# Nanobody designs against an XRE family transcriptional regulator

Target, an XRE family transcriptional regulator: MQKLTKKQKLRKQELKPKTKLRKERKKHELTTVFMADLIGLKDRRQYEQKESGKAPFHDYEISIISNYFHKTESELFF

Starting nanobody, numbered sequentially along the chain: QVQLQESGGGLVQPGGSLRLSCAASGSTENIRIMGWYRQDPGKGRELVALISRSGAARYAGSVKGRFTISRDNAKNTVYLEMSSLKPEDTAVYYCNALVPSPRSGYREFWGQGTQVTVSS

The predicted pose of the binder on its target:
Amino acid sequence: MQKLTKKQKLRKQELKPKTKLRKERKKHELTTVFMADLIGLKDRRQYEQKESGKAPFHDYEISIISNYFHKTESELFF
Amino acid sequence: QVQLQESGGGLVQPGGSLRLSCAASGSTENIRIMGWYRQDPGKGRELVALISRSGAARYAGSVKGRFTISRDNAKNTVYLEMSSLKPEDTAVYYCNALVPSPRSGYREFWGQGTQVTVSS
């Protein structure tokens, strides 16, 4: 098992699964394809990486999603 | 910036079919999601169907298997094909469109609505 660099360790701590977002998406019966289209991603796997915490959402993506669900960023991402 | 024009509503008997259309005009180049909502008098709007630019669709449970949404991106038009219509489908049907805003959000645009009445 390779040891993470200090920078990678800090980024991992900031990147967590977005479980509140996943719950809200599933409540609305939306696919990850739909979510990728909503925020302008070409590939549903890019969305899936962000929702699972393996990649960050950009600020504009957070704003689009928060607006779409009528929920605050805290309610969905934090 | 986006105007939506619904058409195709009307009176139909139970078991019948209708096709609704919604044409978007104005600043339409970035419409990401279009769809249909419906509203009974005195109630809030409920989702019927949504479709993304690439064709990913979502349906309310009450209409799955009976309604089909489709989208013609070249015409900026969304269609709702309704079959096996029931009296509980009676409502004003509203077209909705989501467009990215300049500062990172979406704006919603709504049509004026078209009446669908299912009655013998």
């Amino acid at each position: 098992m390779q040891k993470l660099t200090k920078k990678q360790k800090l980024r991992k701590q900031e990147l967590k699964p977005k479980t509140k977002l996943r719950k809200e998406r599933k409540k609305h019966e939306l696919t990850t394809v739909f979510m990728a289209d909503l925020i302008g991603l070409k590939d549903r796997r890019q969305y899936e990486q962000k929702e699972s915490g393996k990649a960050p959402f950009h600020d504009y993506e957070i704003s689009i999603i928060s607006n779409y669900f009528h929920k605050t960023e805290s309610e969905l991402f934090f | 910036q986006v105007q939506l024009q619904e058409s195709g509503g009307g009176l139909v008997q139970p078991g019948g079919s209708l096709r609704l259309s919604c044409a978007a005009s104005g600043s339409t180049e970035n419409i990401r999601i279009m769809g249909w909502y419906r509203q009974d008098p005195g109630k809030g709007r409920e989702l019927v169907a949504l479709i993304s630019r690439s064709g990913a669709a979502r349906y309310a449970g009450s209409v799955k298997g009976r309604f089909t949404i489709s989208r013609d991106n070249a015409k900026n038009t969304v269609y709702l094909e309704m079959s096996s219509l029931k009296p509980e489908d009676t409502a004003v049907y509203y077209c909705n469109a989501l467009v990215p805003s300049p500062r990172s959000g979406y704006r919603e645009f709504w049509g004026q609505g078209t009446q669908v009445t299912v009655s013998s």

Nothing here was measured; all structures and outcomes are computed predictions.

## Design 1

The binder's Arg32 in CDR1 was changed to Lys, and Gly105 in CDR3 to Leu. The starting nanobody could not be placed reliably on the target, so neither old residue had known contacts.

With this pair, the binder ended up with worse predicted binding. Its placement remained uncertain, leaving no structural explanation, and the starting sequence stayed the running best.

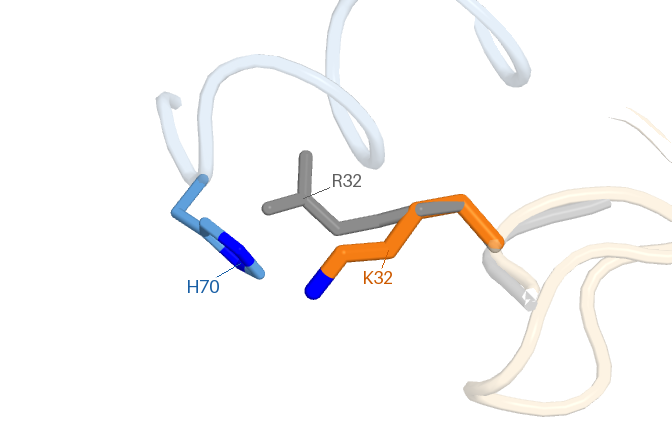
Arg32 to Lys near target His70, with the old binder laid onto the new pose, the old side chain in gray, the new one in orange and the target in blue. Dashes in these pictures mark polar contacts in a single prediction; the text follows the consensus of the predictions, so the two can differ.

## Design 2

Three mutations were made in the binder's CDR2: Leu50 to Tyr, Arg58 to Phe and Tyr59 to Arg. What the original residues touched was again unknown.

The mutant's predicted target binding was diminished. It also lacked a dependable pose, so contacts could not show whether rearranging the rings and positive charge had mattered. None of the mutations was kept.

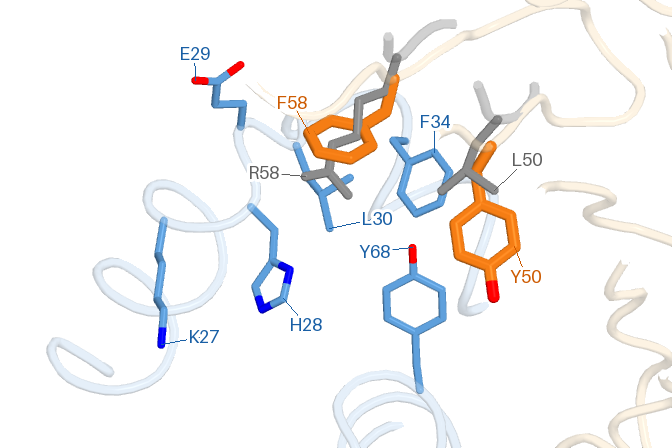
Arg58 to Phe and Leu50 to Tyr, with target His28, Glu29, Leu30 and Phe34.

## Design 3

In the binder's CDR2, Arg58 was changed to Lys and Tyr59 to Phe, keeping the charge of one and the ring of the other. Neither had established contacts beforehand.

Once these mutations were made, the binder was predicted to grip the target more tightly than the running best did. A reliable pose emerged, in which Lys58 hydrogen-bonded to the backbone of target His28 and lay against target Leu30. Phe59 made no consistent contact. Lysine plausibly suited this loop by offering an amine to the backbone and a flexible hydrocarbon stem to the leucine, although neither mutation was tested alone. Both were carried forward.

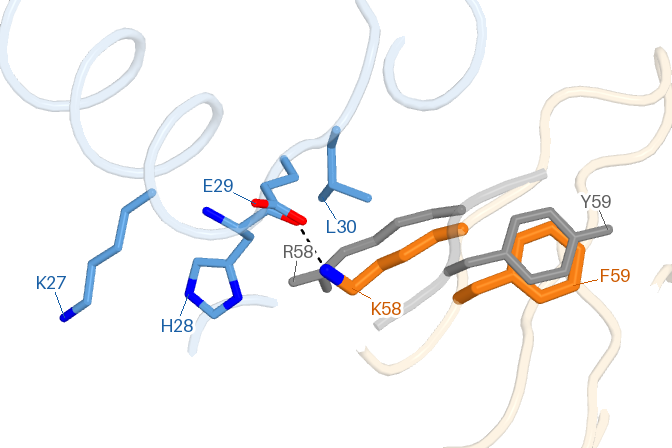
Arg58 to Lys and Tyr59 to Phe, with target Lys27, His28, Glu29 and Leu30.

## Design 4

The binder received Ser52 to Glu in CDR2 and Pro100 to Leu in CDR3. Ser52 had rested against target Asp37 and hydrogen-bonded to it, while Pro100 had grazed target Ile64.

What followed from these changes was a large predicted impairment of binding, and the pose became uncertain. Glutamate probably brought a longer, negatively charged side chain against the target's aspartate, replacing a hydrogen bond with repulsion. The loss of proline may also have mattered. Both mutations were dropped.

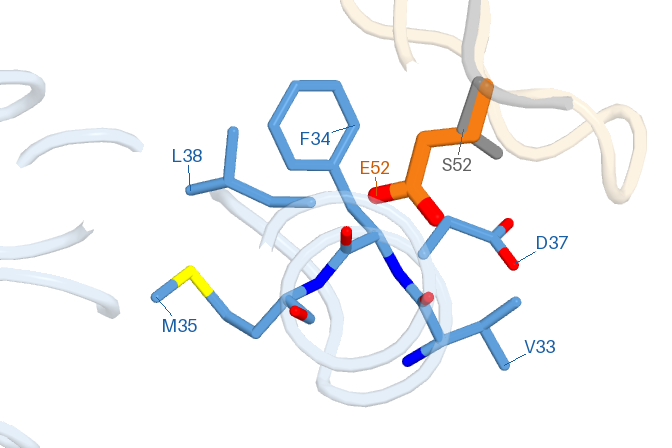
Ser52 to Glu, laid onto the earlier design's pose, with target Phe34, Asp37 and Leu38.

## Design 5

Two neighbours in the binder's CDR2 were mutated, Ala56 to Gly and Ala57 to Leu. Ala56 had sat against target Val33 and Phe34, whereas Ala57 had no regular partner.

As for this pair, the binder ended up binding better in the prediction, and it became the running best. Gly56 only brushed target Thr31, Val33 and Phe34, and Leu57 lightly touched target Glu29. Such faint contacts did not explain the gain, though glycine may have let the loop settle more easily beside the target helix.

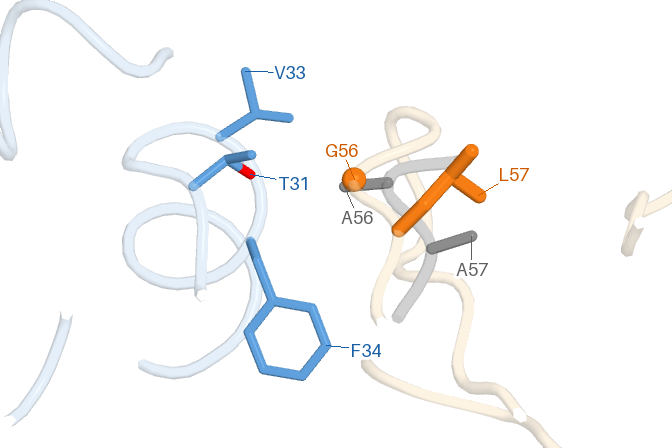
Ala56 to Gly and Ala57 to Leu, with target Thr31, Val33 and Phe34.

## Design 6

The binder's Gly56 was changed to Asn, and Tyr106 in CDR3 to Met. Gly56 had skimmed target Thr31, Val33 and Phe34, and Tyr106 had lain against target Asn67 and Tyr68.

In this mutant, computed target binding was greatly diminished, and the design was set aside. No trustworthy pose remained. Methionine may have been a poor substitute for a flat ring against the target helix, or asparagine may have crowded position 56.

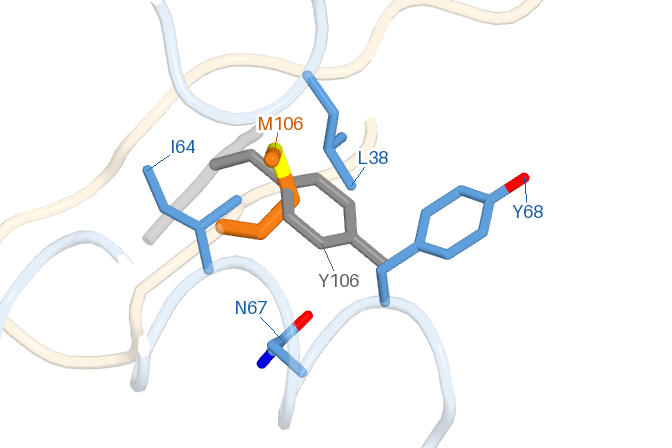
Tyr106 to Met, with target Leu38, Ile64, Asn67 and Tyr68.

## Design 7

This design combined Ser52 to Thr with Gly105 to Ser. The binder's Ser52 had contacted target Phe34 and Asp37, hydrogen-bonding to the latter, and Gly105 had just reached target Ile64.

With both mutations made, the binder was expected to hold the target more loosely than the running best did, and neither was kept. Thr52 retained the serine's contacts, and Ser105 grazed target Ile64 and Asn67. Next door, the binder's Ser104 gained contact with target Tyr60 but lost its backbone hydrogen bond to target Asn67. A shift in CDR3 may therefore have been responsible, although a cost from threonine's extra methyl group could not be excluded.

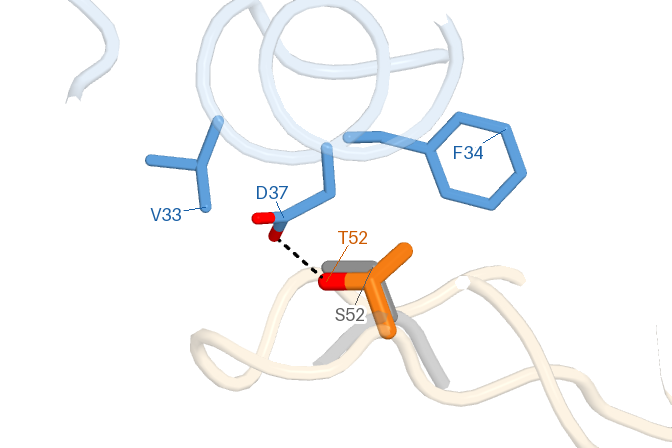
Ser52 to Thr, with target Val33, Phe34 and Asp37.

## Design 8

The binder was changed by Arg32 to Tyr and Tyr106 to Met. Arg32 had lain along target Asp37 and Leu38 and hydrogen-bonded to the Leu38 backbone. Tyr106 had contacted target Asn67 and Tyr68.

The predicted consequence was a severe impairment of binding, so the running best stood. The nanobody could no longer be placed with confidence. A rigid tyrosine may have been unable to follow arginine's path, but Met106 had now appeared in two large setbacks and was at least as suspect.

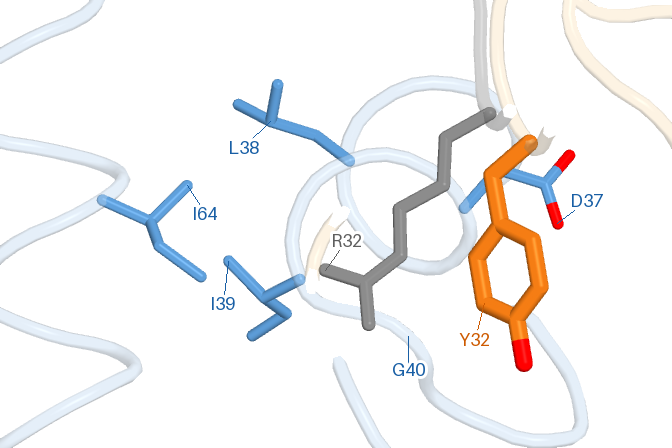
Arg32 to Tyr, with target Asp37, Leu38, Ile39 and Gly40.

## Design 9

The binder's Arg32 was mutated to Trp and Leu57 to Arg. Arg32 had contacted target Asp37 and Leu38, bonding to the latter's backbone, while Leu57 had brushed target Glu29.

As for these mutations, the binder ended up with far worse predicted binding, and both were discarded. The pose was unresolved. Position 32 may need a flexible, positive hydrogen-bond donor at the end of the target helix, a role neither tryptophan nor tyrosine could fill. The effect of Arg57 was not separated out.

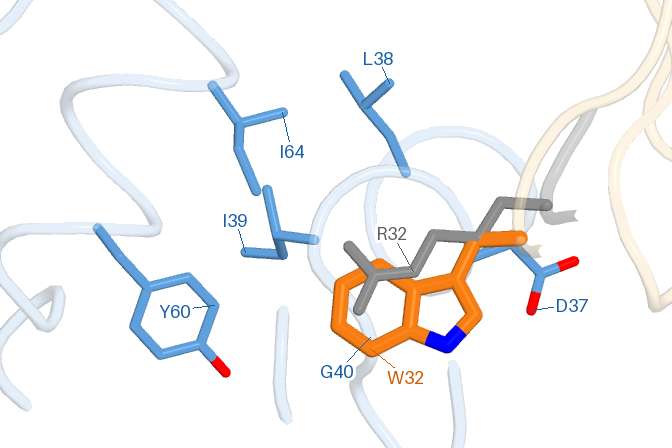
Arg32 to Trp, with target Asp37, Leu38, Tyr60 and Ile64.

## Design 10

Each binder CDR took one mutation: Asn30 to His, Arg53 to Leu and Leu98 to Ile. Asn30 had no stable contact, Arg53 had grazed target Asp37, and Leu98 had nestled against target Leu38 and Tyr68.

The triple mutant's modelled binding was sharply diminished, and it was not carried forward. His30 found no steady partner, while Leu53 lay against target Asp37 and bonded to it through the binder's backbone. Ile98 kept target Tyr68, but both it and the binder's Arg32 lost their packing against target Leu38. Leaving that hydrophobic residue less covered may have contributed.

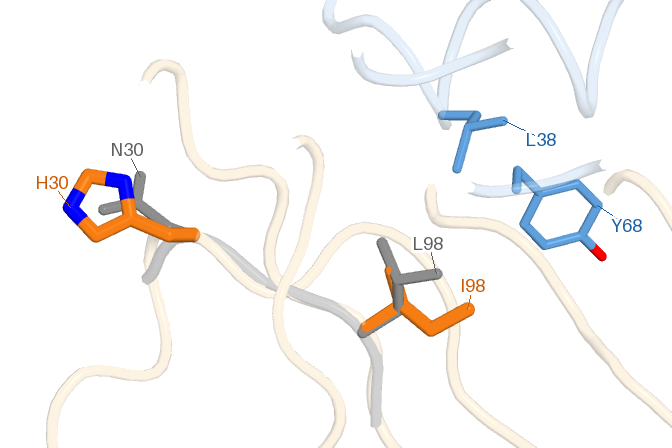
Leu98 to Ile and Asn30 to His, with target Leu38 and Tyr68.

## Design 11

A single mutation, Ser54 to His, was made in the binder's CDR2. The serine had hydrogen-bonded to target Asp37 through both its backbone and its side chain.

Once histidine was in place, the binder was predicted to grip the target more tightly than the running best did. His54 kept both kinds of hydrogen bond and also rested against target Asp37. The gain belonged to this mutation alone, probably because the ring added contact surface while still donating a bond to the carboxylate. His54 was carried forward.

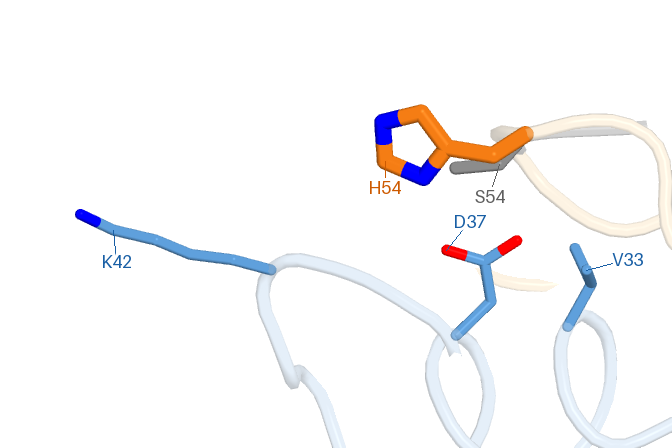
Ser54 to His, with target Val33, Asp37 and Lys42.

## Design 12

The binder was changed by Ile33 to Val in CDR1 and Leu98 to Ile in CDR3. Ile33 had touched target Phe34 and Leu38, and Leu98 had touched target Leu38 and Tyr68.

What followed was impaired predicted binding, and the pair was dropped. Val33 kept only target Phe34, and Ile98 only target Tyr68. The binder's Tyr106 gained a hydrogen bond to the backbone of target Asn67, but this apparently did not make up for withdrawing both aliphatic side chains from target Leu38.

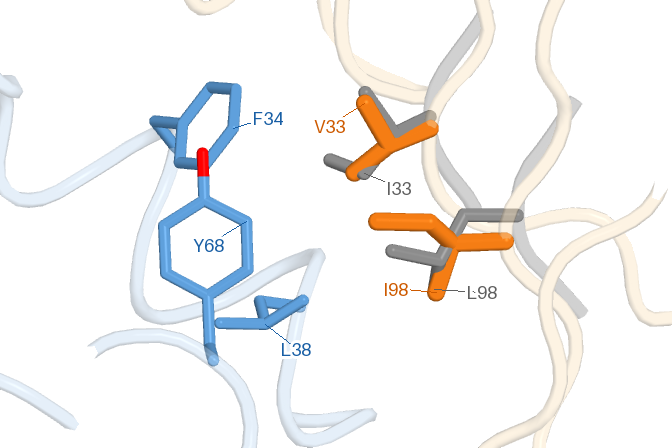
Leu98 to Ile and Ile33 to Val, with target Phe34, Leu38 and Tyr68.

## Design 13

Arg103 in the binder's CDR3, which had no persistent target contact, was changed to Ile.

With this mutation, the binder ended up binding about as well as before in the prediction. Ile103 made no lasting contact either, which probably explained why swapping a charged side chain for a hydrophobic one mattered so little. The running best kept Arg103.

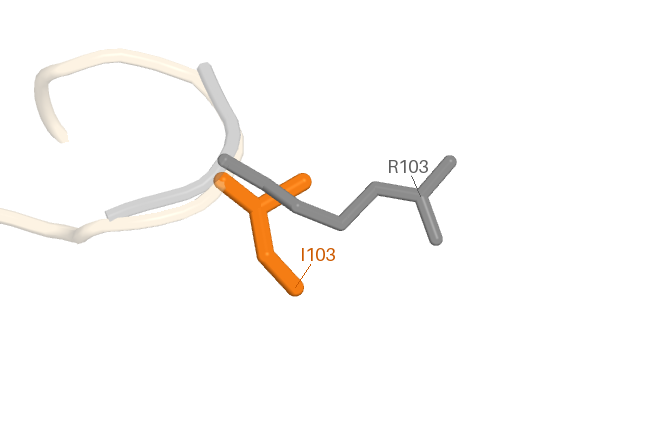
Arg103 to Ile, with no target residue close enough to be drawn.

## Design 14

The binder's CDR2 received Leu50 to Tyr, Arg53 to Thr and His54 to Asn. Leu50 had pressed against target Phe34. Arg53 and His54 had both bonded to target Asp37 through their backbones, and the histidine had also engaged it through its ring.

Predicted target binding was greatly diminished in this mutant, which was set aside. Its new contacts could not be assigned reliably. Tyrosine may have been too bulky beside target Phe34, and asparagine may have given up the packing that histidine supplied.

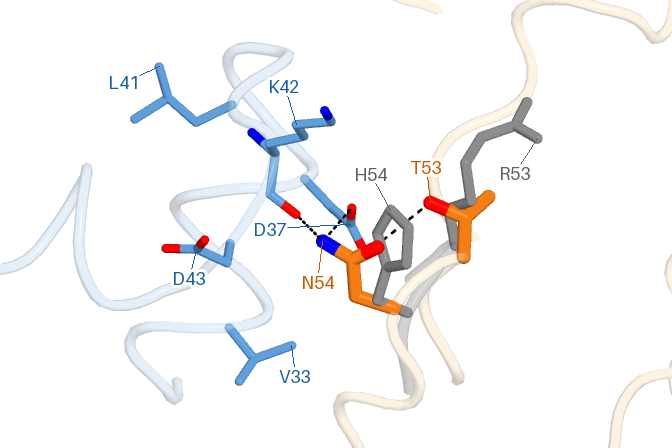
His54 to Asn and Arg53 to Thr, with target Val33, Asp37 and Lys42.

## Design 15

The binder mutations were Arg53 to Leu, Gly56 to Glu and Gly105 to Lys. The Arg53 backbone had bonded to target Asp37. Gly56 had skimmed target Thr31, Val33 and Phe34, and Gly105 had brushed target Ile64.

Once all three were made, the binder was expected to grip far more loosely than the running best did, and none was retained. The model gave no dependable pose. Long, charged side chains may not have fitted where glycines had approached largely hydrophobic surface, or the loops may have needed their flexibility.

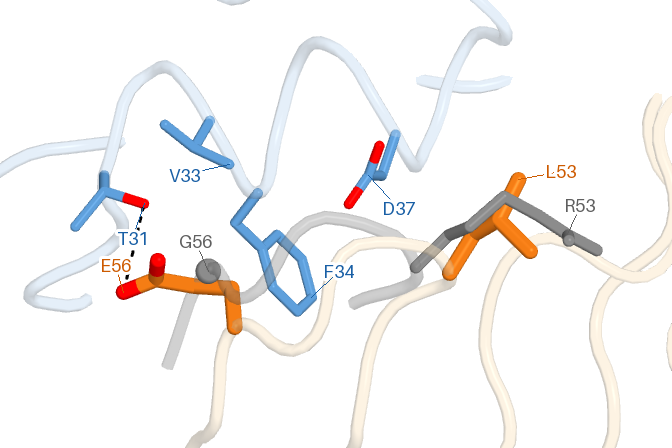
Gly56 to Glu and Arg53 to Leu, with target Thr31, Val33, Phe34 and Asp37.

## Design 16

The binder's CDR2 was changed by Leu50 to Trp, Arg53 to Trp and Gly56 to Phe. Leu50 had contacted target Phe34, the Arg53 backbone had bonded to target Asp37, and Gly56 had lightly touched target Thr31, Val33 and Phe34.

A large impairment of computed binding followed, leaving the running best unchanged. The binder's position on the target became unclear. Three large rings probably overcrowded a loop that already lay close to the target helix.

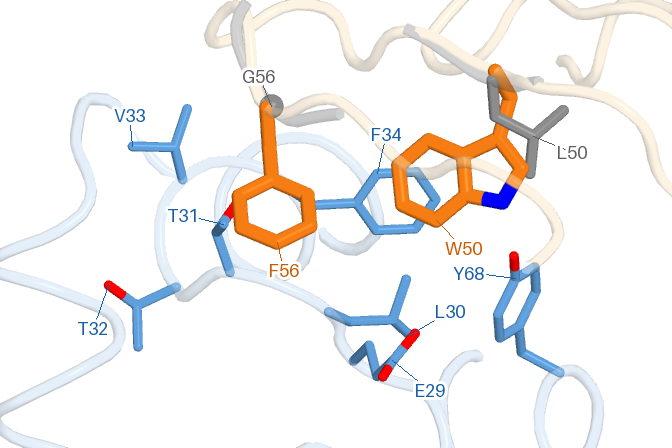
Leu50 to Trp and Gly56 to Phe, laid onto the earlier design's pose, with target Leu30, Thr31, Val33 and Phe34.

## Design 17

The binder's CDR3 received Leu98 to Ile, Pro100 to Thr and Ser104 to Arg. Leu98 had contacted target Leu38 and Tyr68, Pro100 had no steady partner in the running best, and the Ser104 backbone had hydrogen-bonded to target Asn67.

As for this combination, the binder ended up with better predicted binding, and all three mutations were kept. Thr100 hydrogen-bonded to the backbone of target Leu38 and sat against target Ile64. The binder's Pro102 gained contact with target Tyr60, and its Tyr106 with target Ile64. In exchange, Ile98 touched only target Tyr68, Arg104 had no stable contact, and the binder's Arg32 lost its bond to the target Leu38 backbone.

Threonine's hydroxyl and methyl groups plausibly suited a spot where exposed backbone adjoined hydrophobic surface. Ile98 had also appeared in two designs predicted to be weaker, so it may merely have been tolerated here, but no mutation's share was isolated.

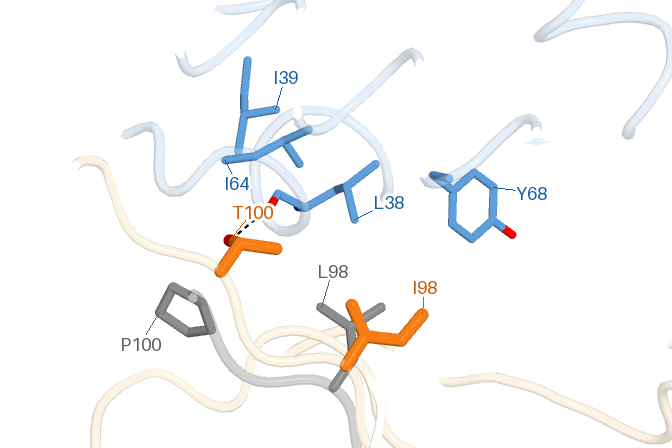
Leu98 to Ile and Pro100 to Thr, with target Leu38, Ile39, Ile64 and Tyr68.

## The resulting nanobody

Design 17 was the best overall, with far better predicted binding than the start and a confidently modelled interface. It carried Ser54 to His, Ala56 to Gly, Ala57 to Leu, Arg58 to Lys, Tyr59 to Phe, Leu98 to Ile, Pro100 to Thr and Ser104 to Arg.

Final sequence: QVQLQESGGGLVQPGGSLRLSCAASGSTENIRIMGWYRQDPGKGRELVALISRHGGLKFAGSVKGRFTISRDNAKNTVYLEMSSLKPEDTAVYYCNAIVTSPRRGYREFWGQGTQVTVSS

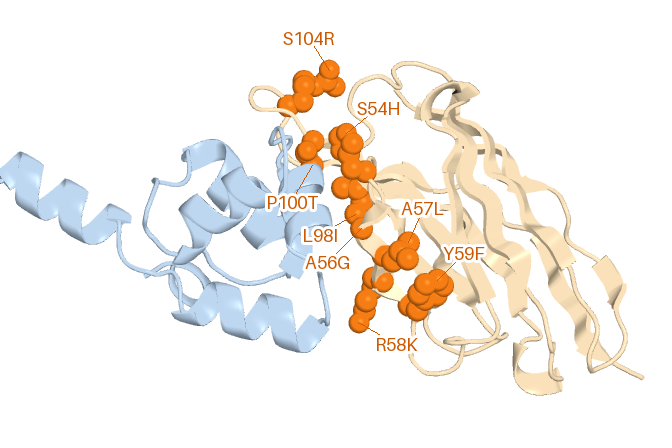
The whole final complex, with the target in pale blue, the binder in pale orange and the side chains that differ from the start as orange spheres.

## What this target wants from a binder

The predictions favored surrounding target Asp37 with hydrogen-bond donors: a small serine at binder position 52, the backbone at 53 and 54, and histidine at 54, the only gain traced to a single mutation. Beside these, the binder's aliphatic Ile33 and Leu50 covered target Phe34, while Ile33 and the long, flexible Arg32 covered target Leu38.

At one edge, the favored design used positive side chains, with binder Lys58 meeting target His28 and Leu30, and framework Lys64 forming a salt bridge with target Glu29. At the other, CDR3 offered mostly hydrophobic and aromatic groups: Ile98 to target Tyr68, Pro102 to target Tyr60, and Tyr106 to target Ile64, Asn67 and Tyr68. The binder's small, polar Thr100 bridged target Leu38 and Ile64.

The predictions disfavored binders with an acid at 52, aromatic rings at 32 or 50, side chains larger than alanine at 56, methionine at 106, a replacement for Gly105, or several residues withdrawn from target Leu38 at once. These warnings all came from combined mutations, so each remains an inference.